Designing a minibinder against MsrB

The target is peptide methionine sulfoxide reductase MsrB.

Target sequence: MTGTPSDTSSPDGTGPVAFSDDELRARLTPLQYEVTQRAGTERAFTGVYWNCHDEGTYRCVVCDAVLFSSDTKYDSGSGWPSFYDVCDPDAVEIRIDTSHGMVREEVVCARCGAHLGHRFPDGPRPTGQRYCMNSAALRLEPRSGDDADAH

Starting binder sequence: MSNLELAKIINNYFLKKFGVEMDVEILRLALENSKKFAKKQSGRPDSPELTEAEMKYIIHIILEAYDSEPKNPELSEKEKNEIRKDLLEILKAQ

Structure prediction before any mutation:
Amino acid sequence: MTGTPSDTSSPDGTGPVAFSDDELRARLTPLQYEVTQRAGTERAFTGVYWNCHDEGTYRCVVCDAVLFSSDTKYDSGSGWPSFYDVCDPDAVEIRIDTSHGMVREEVVCARCGAHLGHRFPDGPRPTGQRYCMNSAALRLEPRSGDDADAH
Amino acid sequence: MSNLELAKIINNYFLKKFGVEMDVEILRLALENSKKFAKKQSGRPDSPELTEAEMKYIIHIILEAYDSEPKNPELSEKEKNEIRKDLLEILKAQ
């Protein structure tokens, strides 16, 4: 039962959740922890998803919330997995980061607050957005190509 | 010139200028993937030449890769501007 706490859900089961630091350190790899809990960035072209074209749903590695669909994934050339849209506008929270003399948009999981990556206005149509995510913050749930009842 | 040969040239530039060895395979991947994307975005996917706007995107991706390497020293904006200028000249020569 990884990534889903049993006692922090809102009345409808979709609200924010929190996990103890001890649980996160025990469950996440060092890289997953560094990215999601300390806003680290994985090295370009080293993650598991930057060139992944498998169909499926990208979930938060911390809380398992649905974040992105492979249908919005595209090859940005940037060394990290890129999406032009989220599954649901409420799945992420956008925070303005003005540090280092730049304006960047930090993308965090709306459910658990995990750092996911950054959003840039240099993406393709229809949104013009590039959600540039760390692979270490995501888990791909493959669409069941072997399951005829999946669609 | 191949992306591997160009990656070696760019790696040598960083080594000579800043004492930093970039990973040649990382640079090759950055060149290959950023060129493909930039040409597609500009509506010129089959063109053998790069526009200046396309070159600037490629350089941006190279600098992002640099910044993502924990062992690399942080660059000042002055140094990044010098790198942008120098890499633009390298790409224009190709």
């Amino acid at each position: 039962m990884t990534g889903t706490p049993s006692d922090t859900s809102s009345p409808d089961g979709t609200g924010p959740v929190a996990f103890s630091d001890d649980e996160l350190r025990a469950r996440l790899t060092p890289l997953q922890y560094e990215v999601t809990q300390r806003a680290g960035t994985e090295r370009a072209f080293t993650g598991v998803y930057w060139n992944c074209h498998d169909e499926g749903t990208y979930r938060c590695v911390v809380c398992d919330a649905v974040l992105f669909s492979s249908d919005t994934k595209y090859d940005s050339g940037s060394g990290w997995p890129s999406f032009y849209d989220v599954c649901d506008p409420d799945a992420v929270e956008i925070r303005i980061d003005t540090s280092h003399g730049m304006v960047r948009e930090e993308v965090v999981c709306a459910r658990c607050g995990a750092h996911l990556g950054h959003r840039f206005p240099d993406g393709p149509r229809p949104t013009g957005q590039r959600y540039c995510m760390n692979s270490a913050a995501l888990r791909l749930e493959p669409r069941s190509g072997d399951d005829a009842d999946a669609h | 010139m191949s992306n591997l040969e160009l990656a070696k040239i760019i790696n040598n530039y960083f080594l000579k200028k800043f004492g930093v060895e970039m990973d040649v395979e990382i640079l090759r991947l950055a060149l290959e993937n950023s060129k493909k994307f930039a040409k597609k975005q500009s509506g010129r996917p089959d063109s053998p030449e790069l526009t200046e706007a396309e070159m600037k995107y490629i350089i941006h991706i190279i600098l992002e890769a640099y910044d993502s390497e924990p062992k690399n020293p942080e660059l000042s904006e002055k140094e990044k501007n010098e790198i942008r200028k120098d890499l633009l000249e390298i790409l224009k020569a190709q």

Every structure and binding outcome here is computed, and none has been measured.

1. Suppose Q41K and K80R are introduced into the starting binder. What happens to its binding? Prediction: It likely improves. On binder helix 2, Q41 only grazes target G123 and P124, whereas K41 hydrogen-bonds to the backbone of target D122. On helix 4, R80 reaches target M102, where K80 had no steady partner, and binder H60 also settles against target F120. Either mutation could be responsible, and both enter the baseline, the best design so far.

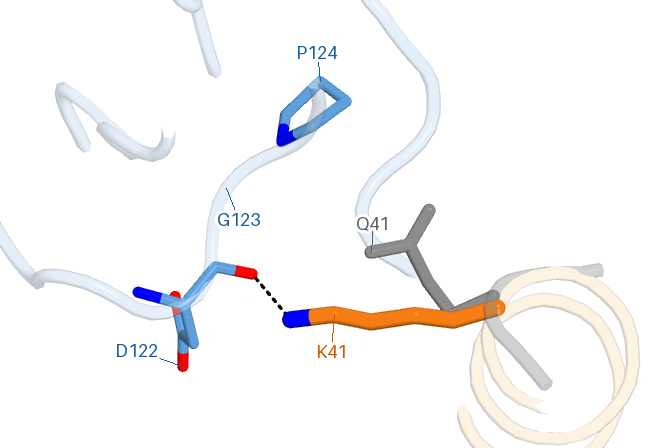
Q41K beside target D122, G123 and P124, with the old side chain gray, the new one orange and target residues blue. In every panel, a dashed line is a polar contact in that particular model; some don't hold up in repeat predictions, and the text doesn't count them.

2. What is your call on N33L with S34Y: keep, cut or indifferent? Prediction: Cut; modelled binding is far worse. On helix 2, binder position 33 trades target F45 for W50 while staying against G77. The tyrosine at 34 only skims target S76 and G77. A large ring may fit poorly beside this loop, though the pair does not isolate its effect.

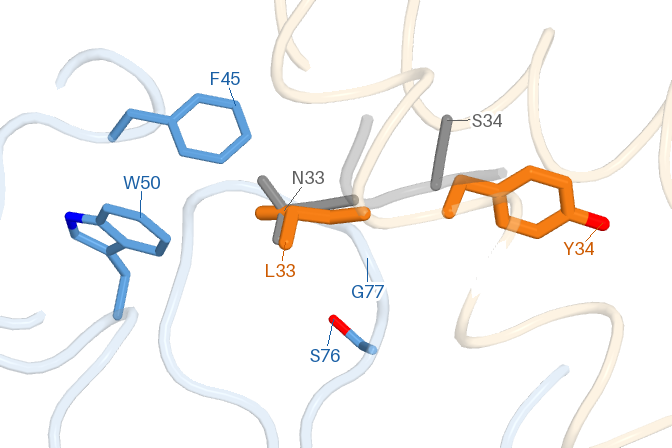
N33L and S34Y near target F45, W50, S76 and G77.

3. You need a binder at least as good as the baseline. Does F37Y with K41E clear that bar? Prediction: Yes, it roughly matches it. Binder Y37 retains the ring's contacts with target Y74 and S76 and adds D75, while E41 gives up the hydrogen bond to target D122. The effects may be small or may cancel, and the baseline stays.

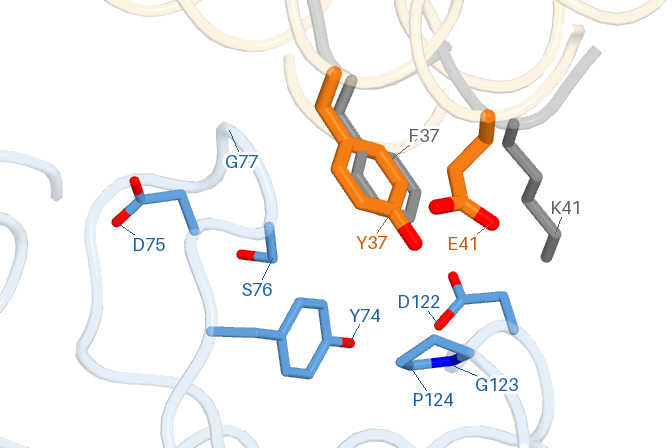
F37Y and K41E with target Y74 to G77 and D122 to P124.

4. Would H60R disrupt binding to the target? Prediction: No, it is expected to enhance binding. On binder helix 3, histidine lies against target F120 and hydrogen-bonds to R130. Arginine exchanges these for a salt bridge with target D122, suggesting that a long, positive side chain suits this acidic spot. H60R joins the baseline.

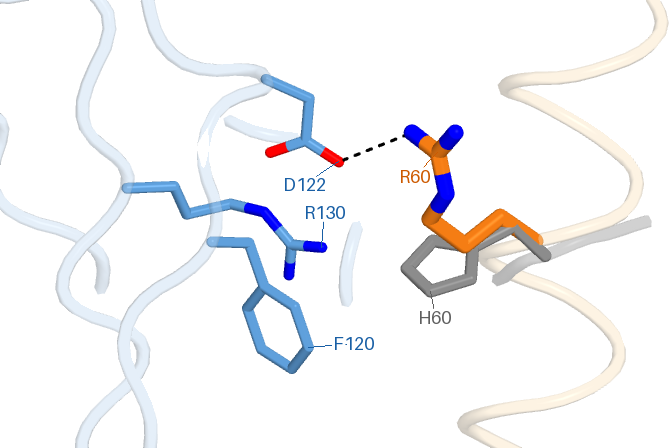
H60R among target F120, D122 and R130.

5. Would you keep the E64I variant or drop it? Prediction: Drop it; computed binding suffers badly. Both side chains on helix 3 touch target W80, but only glutamate forms a salt bridge with target R130, so the missing charge is a likely cause. Helix 2 also shifts its contacts, gaining some with target W50 and D75, while binder I26 loses target F45 and binder K41 loses its bond to target G123.

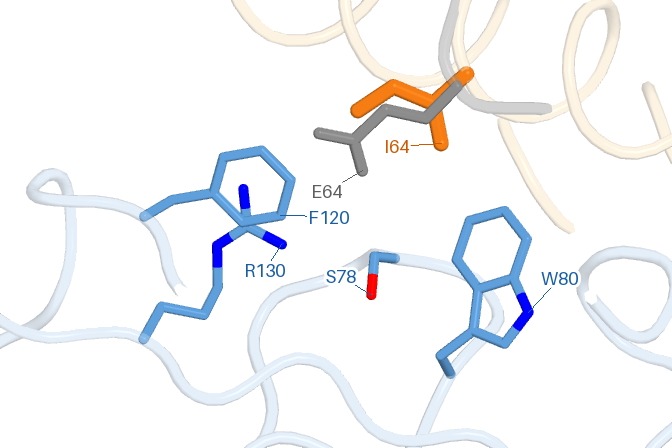
E64I near target S78, W80, F120 and R130.

6. Would N33Q be a gain or a loss for binding? Prediction: Neither, as modelled. The longer amide keeps the binder's contact with target G77 and extends to F45 and W50. Touching more of the target does not necessarily improve a design, and the baseline retains N33.

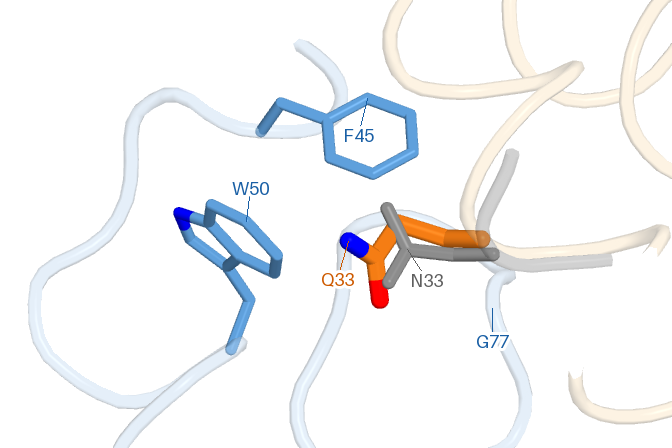
N33Q beside target F45, W50 and G77.

7. Suppose the binder takes on A30T and E69D. How does its binding respond? Prediction: Probably with little change. A30 rests against target F45, while T30 only brushes F45 and G77. In the binder loop after helix 3, D69 keeps the salt bridge with target R43 but loses glutamate's close packing. Binder R80 gains a hydrogen bond to the backbone of target H100. Neither mutation is carried forward.

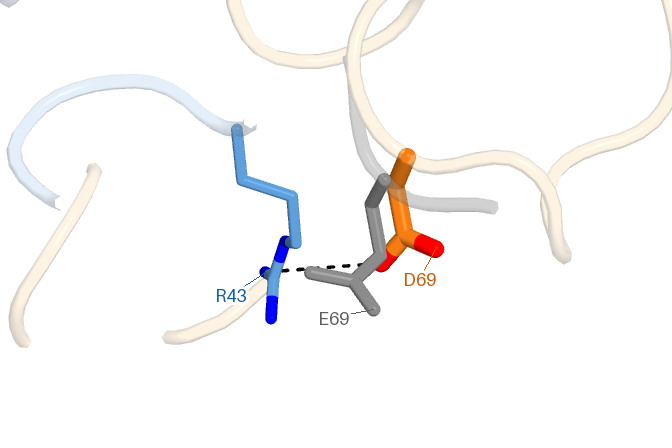
E69D next to target R43.

8. Keep, cut or indifferent: where does L29M fall? Prediction: Indifferent; computed binding is flat. On helix 2, methionine leans on target F45 just as leucine does, so one hydrophobic side chain seems able to stand in for the other. L29 stays.

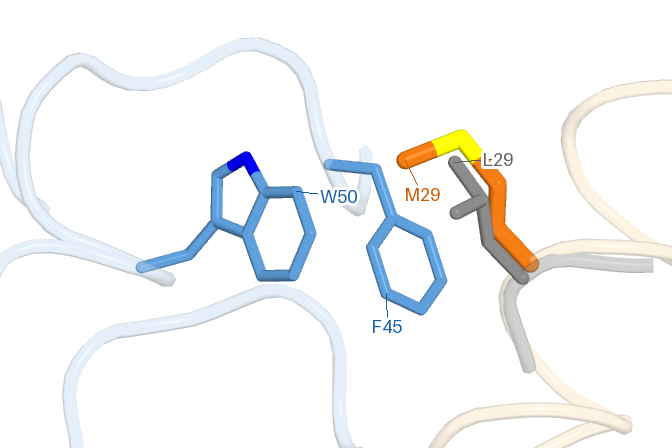
L29M alongside target F45 and W50.

9. Is a variant with Y57R and E64Q at least as good as the baseline? Prediction: No, it falls far short. Binder R57 preserves tyrosine's hydrogen bond to the backbone of target S76, but leaves D122 and brings a positive charge near R130. Binder Q64 touches target W80 and F120 without the salt bridge to R130, and binder K41 loses its bonds to target D122 and G123. Both mutations plausibly worsen the charge balance around target R130.

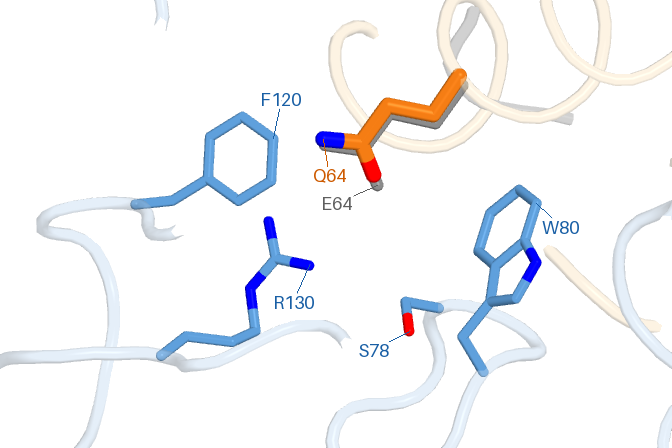
E64Q with target S78, W80, F120 and R130.

10. Would N33G together with K41Q disrupt binding? Prediction: No, modelled binding improves. Binder N33 sat against target G77, whereas glycine only grazes S76 and G77. Binder Q41 drops lysine's bond to target D122, keeps the backbone bond to G123 and lies against P124. Binder L29 also reaches target W50. Removing a side chain may help helix 2 settle, but neither mutation can be credited alone. Both enter the baseline.

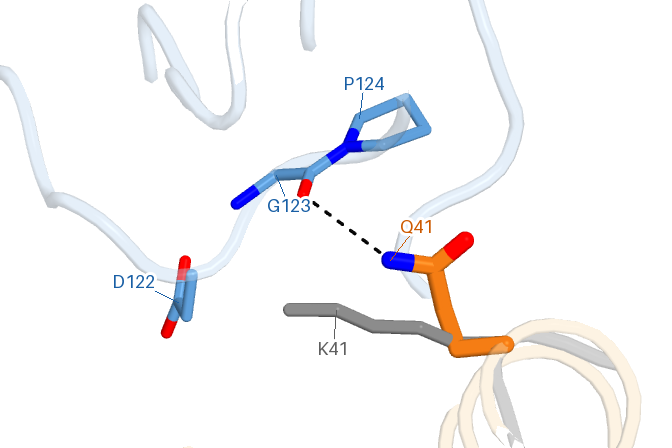
K41Q near target D122, G123 and P124.

11. Would you keep or drop a variant carrying G33S and S68Y? Prediction: Drop it; expected binding suffers greatly. On helix 3, S68 nestles against target R43 and W80 and hydrogen-bonds to the backbone of A44. Tyrosine keeps W80 but otherwise turns to target T41, R104 and H118. Binder S33 touches target G77, while helix 2 loses contacts with target W50, G123 and P124. The bulky ring may displace the binder despite forming new hydrogen bonds, although G33S could contribute.

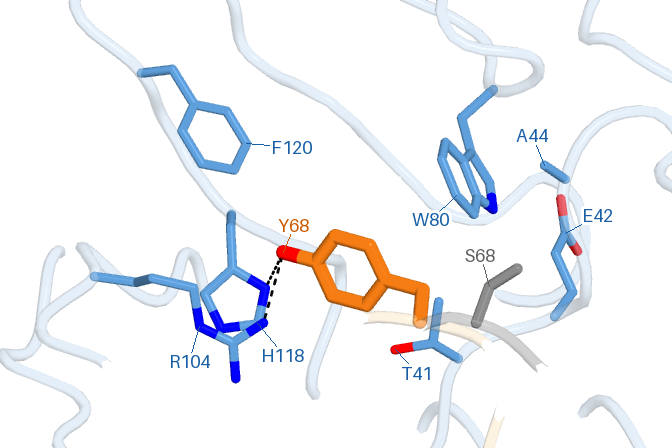
S68Y among target T41, A44, W80, R104 and H118.

12. Would L29K with E74K be a gain or a loss? Prediction: Neither one. Binder K29 loses target W50 but still meets F45, perhaps through the hydrocarbon part of its side chain. In the binder loop, E74 hydrogen-bonds to target H100, which K74 hardly reaches. Neither lost contact appears essential, and the baseline is unchanged.

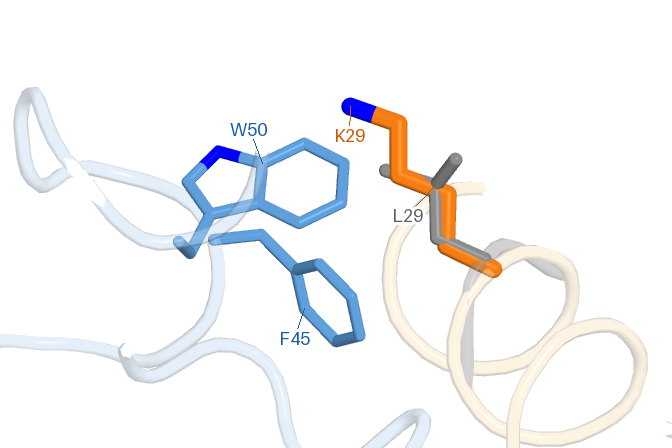
L29K beside target F45 and W50.

13. Suppose E74I and R80K are introduced. What happens to binding? Prediction: Probably very little. Binder I74 gives up the bond to target H100 and finds no steady partner. Binder R80 only skims target H100 and M102 in this baseline, and K80 skims M102 alone. Both positions seem peripheral here, and neither mutation is adopted.

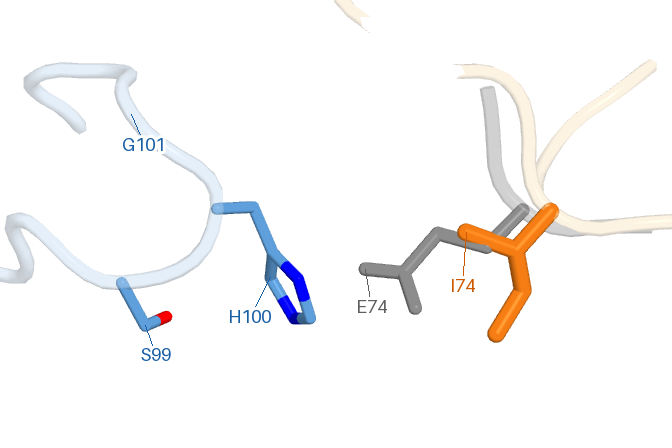
E74I near target S99, H100 and G101.

14. How would you call I61V with E69Q: keep, cut or indifferent? Prediction: Indifferent; modelled binding holds level. The smaller valine on helix 3 still sits against target S78. Binder Q69 stays alongside target R43, with a hydrogen bond replacing the salt bridge, so a neutral polar partner may suffice. The baseline stands.

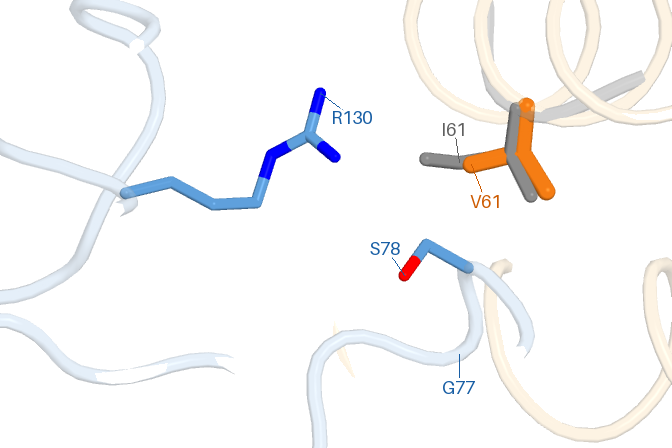
I61V with target G77, S78 and R130.

15. Does a variant with A30V and E69D measure up to the baseline? Prediction: Yes, it about equals it, without replacing it. Binder V30 keeps alanine's contact with target F45, and binder D69 keeps the salt bridge with target R43. Binder L29 loses target W50 and binder K71 approaches the like-charged target R43, with no evident net cost.

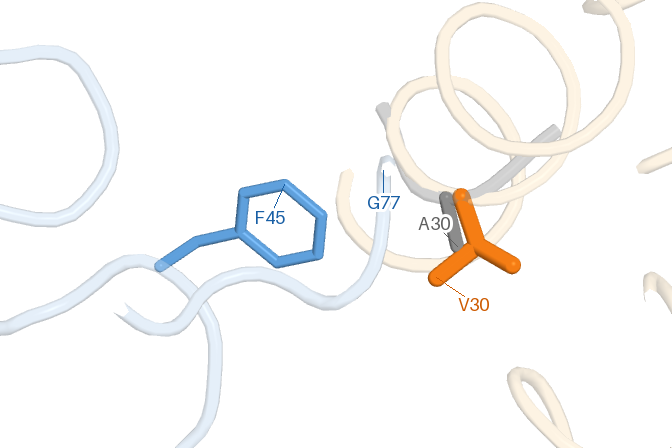
A30V next to target F45 and G77.

16. Would L29I with S34H disrupt binding? Prediction: Yes, computed binding is severely disrupted. Binder I29 holds target F45 but loses W50, and H34, like serine, makes only glancing contact at target G77. Binder R60 nears the like-charged target R130, and the binder loop loosens at target R43 and H100. Variant 12 tolerates losing W50, so suspicion falls on another ring at position 34, though isoleucine's branching could matter. The contacts do not settle it.

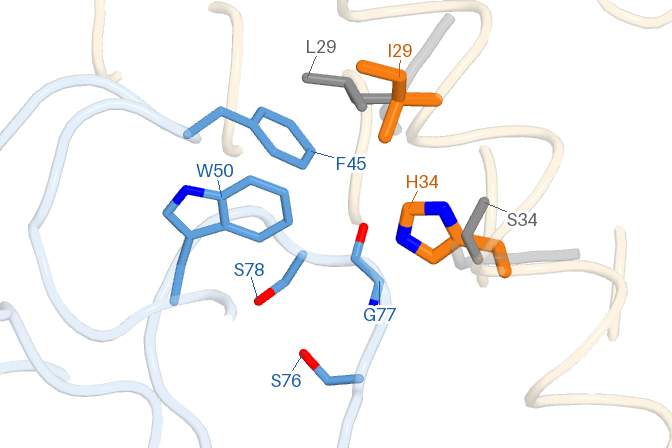
L29I and S34H near target F45, W50 and S76 to S78.

17. Is S68L a mutation to keep or to drop? Prediction: Drop it; modelled binding weakens sharply. Leucine retains target W80 but loses R43 and the hydrogen bond to the A44 backbone. Binder D67 gains target M102, while binder L29, Q41 and E64 lose contacts. This single mutation suggests that the site needs serine's small size, its hydroxyl, or both.

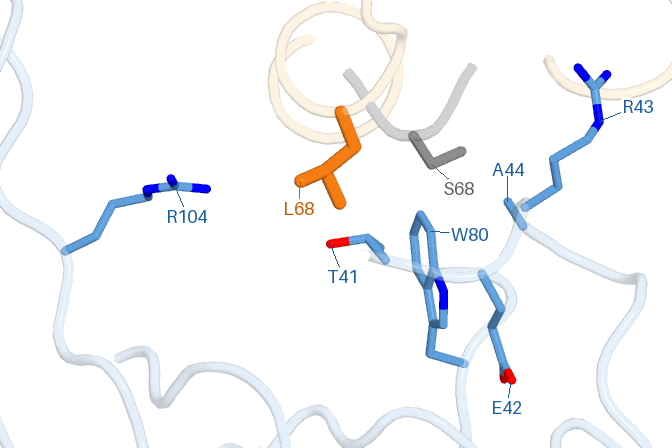
S68L among target T41 to A44, W80 and R104.

18. Would R60N with E74N be a gain or a loss for binding? Prediction: Neither is expected. Binder N60 loses the salt bridge with target D122, and N74 only brushes target H100. Binder E64 also nears the like-charged target D122, and binder L29 leaves target W50. Given the benefit of H60R, the contacts do not explain this tolerance. The baseline stays.

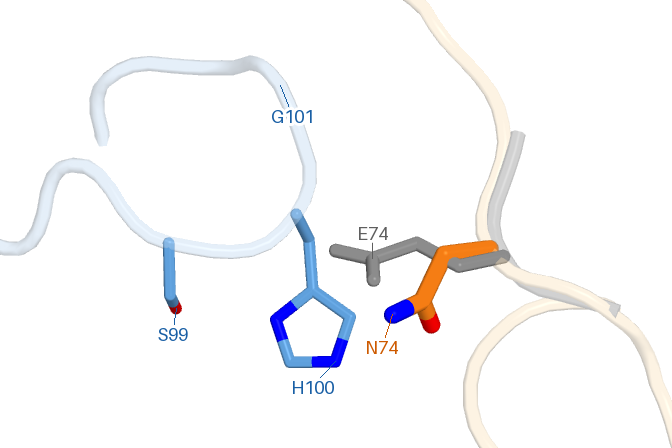
E74N beside target S99, H100 and G101.

The best design overall is variant 10, which differs from the start by N33G, H60R and K80R, with position 41 back at glutamine. It is predicted to bind far better than the start, and its interface is modelled with confidence.

Final binder sequence: MSNLELAKIINNYFLKKFGVEMDVEILRLALEGSKKFAKKQSGRPDSPELTEAEMKYIIRIILEAYDSEPKNPELSEKERNEIRKDLLEILKAQ

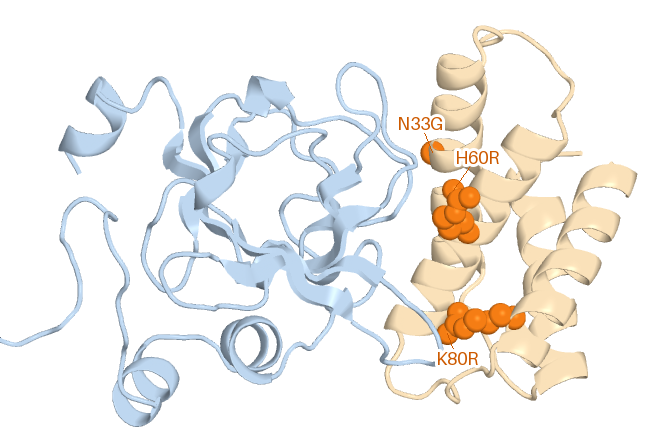
The final complex, with the target pale blue, the binder pale orange and side chains that differ from the start as orange spheres.

What does MsrB want from a binder? The predictions most clearly favor two residues on binder helix 3: a small, hydrogen-bonding serine at 68, facing the backbone of target A44, and a glutamate at 64, lying against target W80 and pairing with R130. On the same helix, Y57 bonds to the backbone of target S76, and isoleucine or valine at 61 covers target S78. Arginine at 60 is favored over histidine, although its salt bridge appears dispensable.

On helix 2, the favored design sets hydrophobic I26, L29 and A30 against target F45, with some latitude at 29 and 30, and an aromatic ring at 37 against target Y74 and S76. Glycine at 33 and glutamine at 41 are favored as a pair. In the binder loop, an acid or amide at 69 suits target R43, while position 74 accepts varied side chains. The predictions argue against bulk at binder position 68 and against removing the charge at 64. Less certainly, because the evidence comes from paired mutations, they also disfavor a ring at 34 and a positive charge at 57.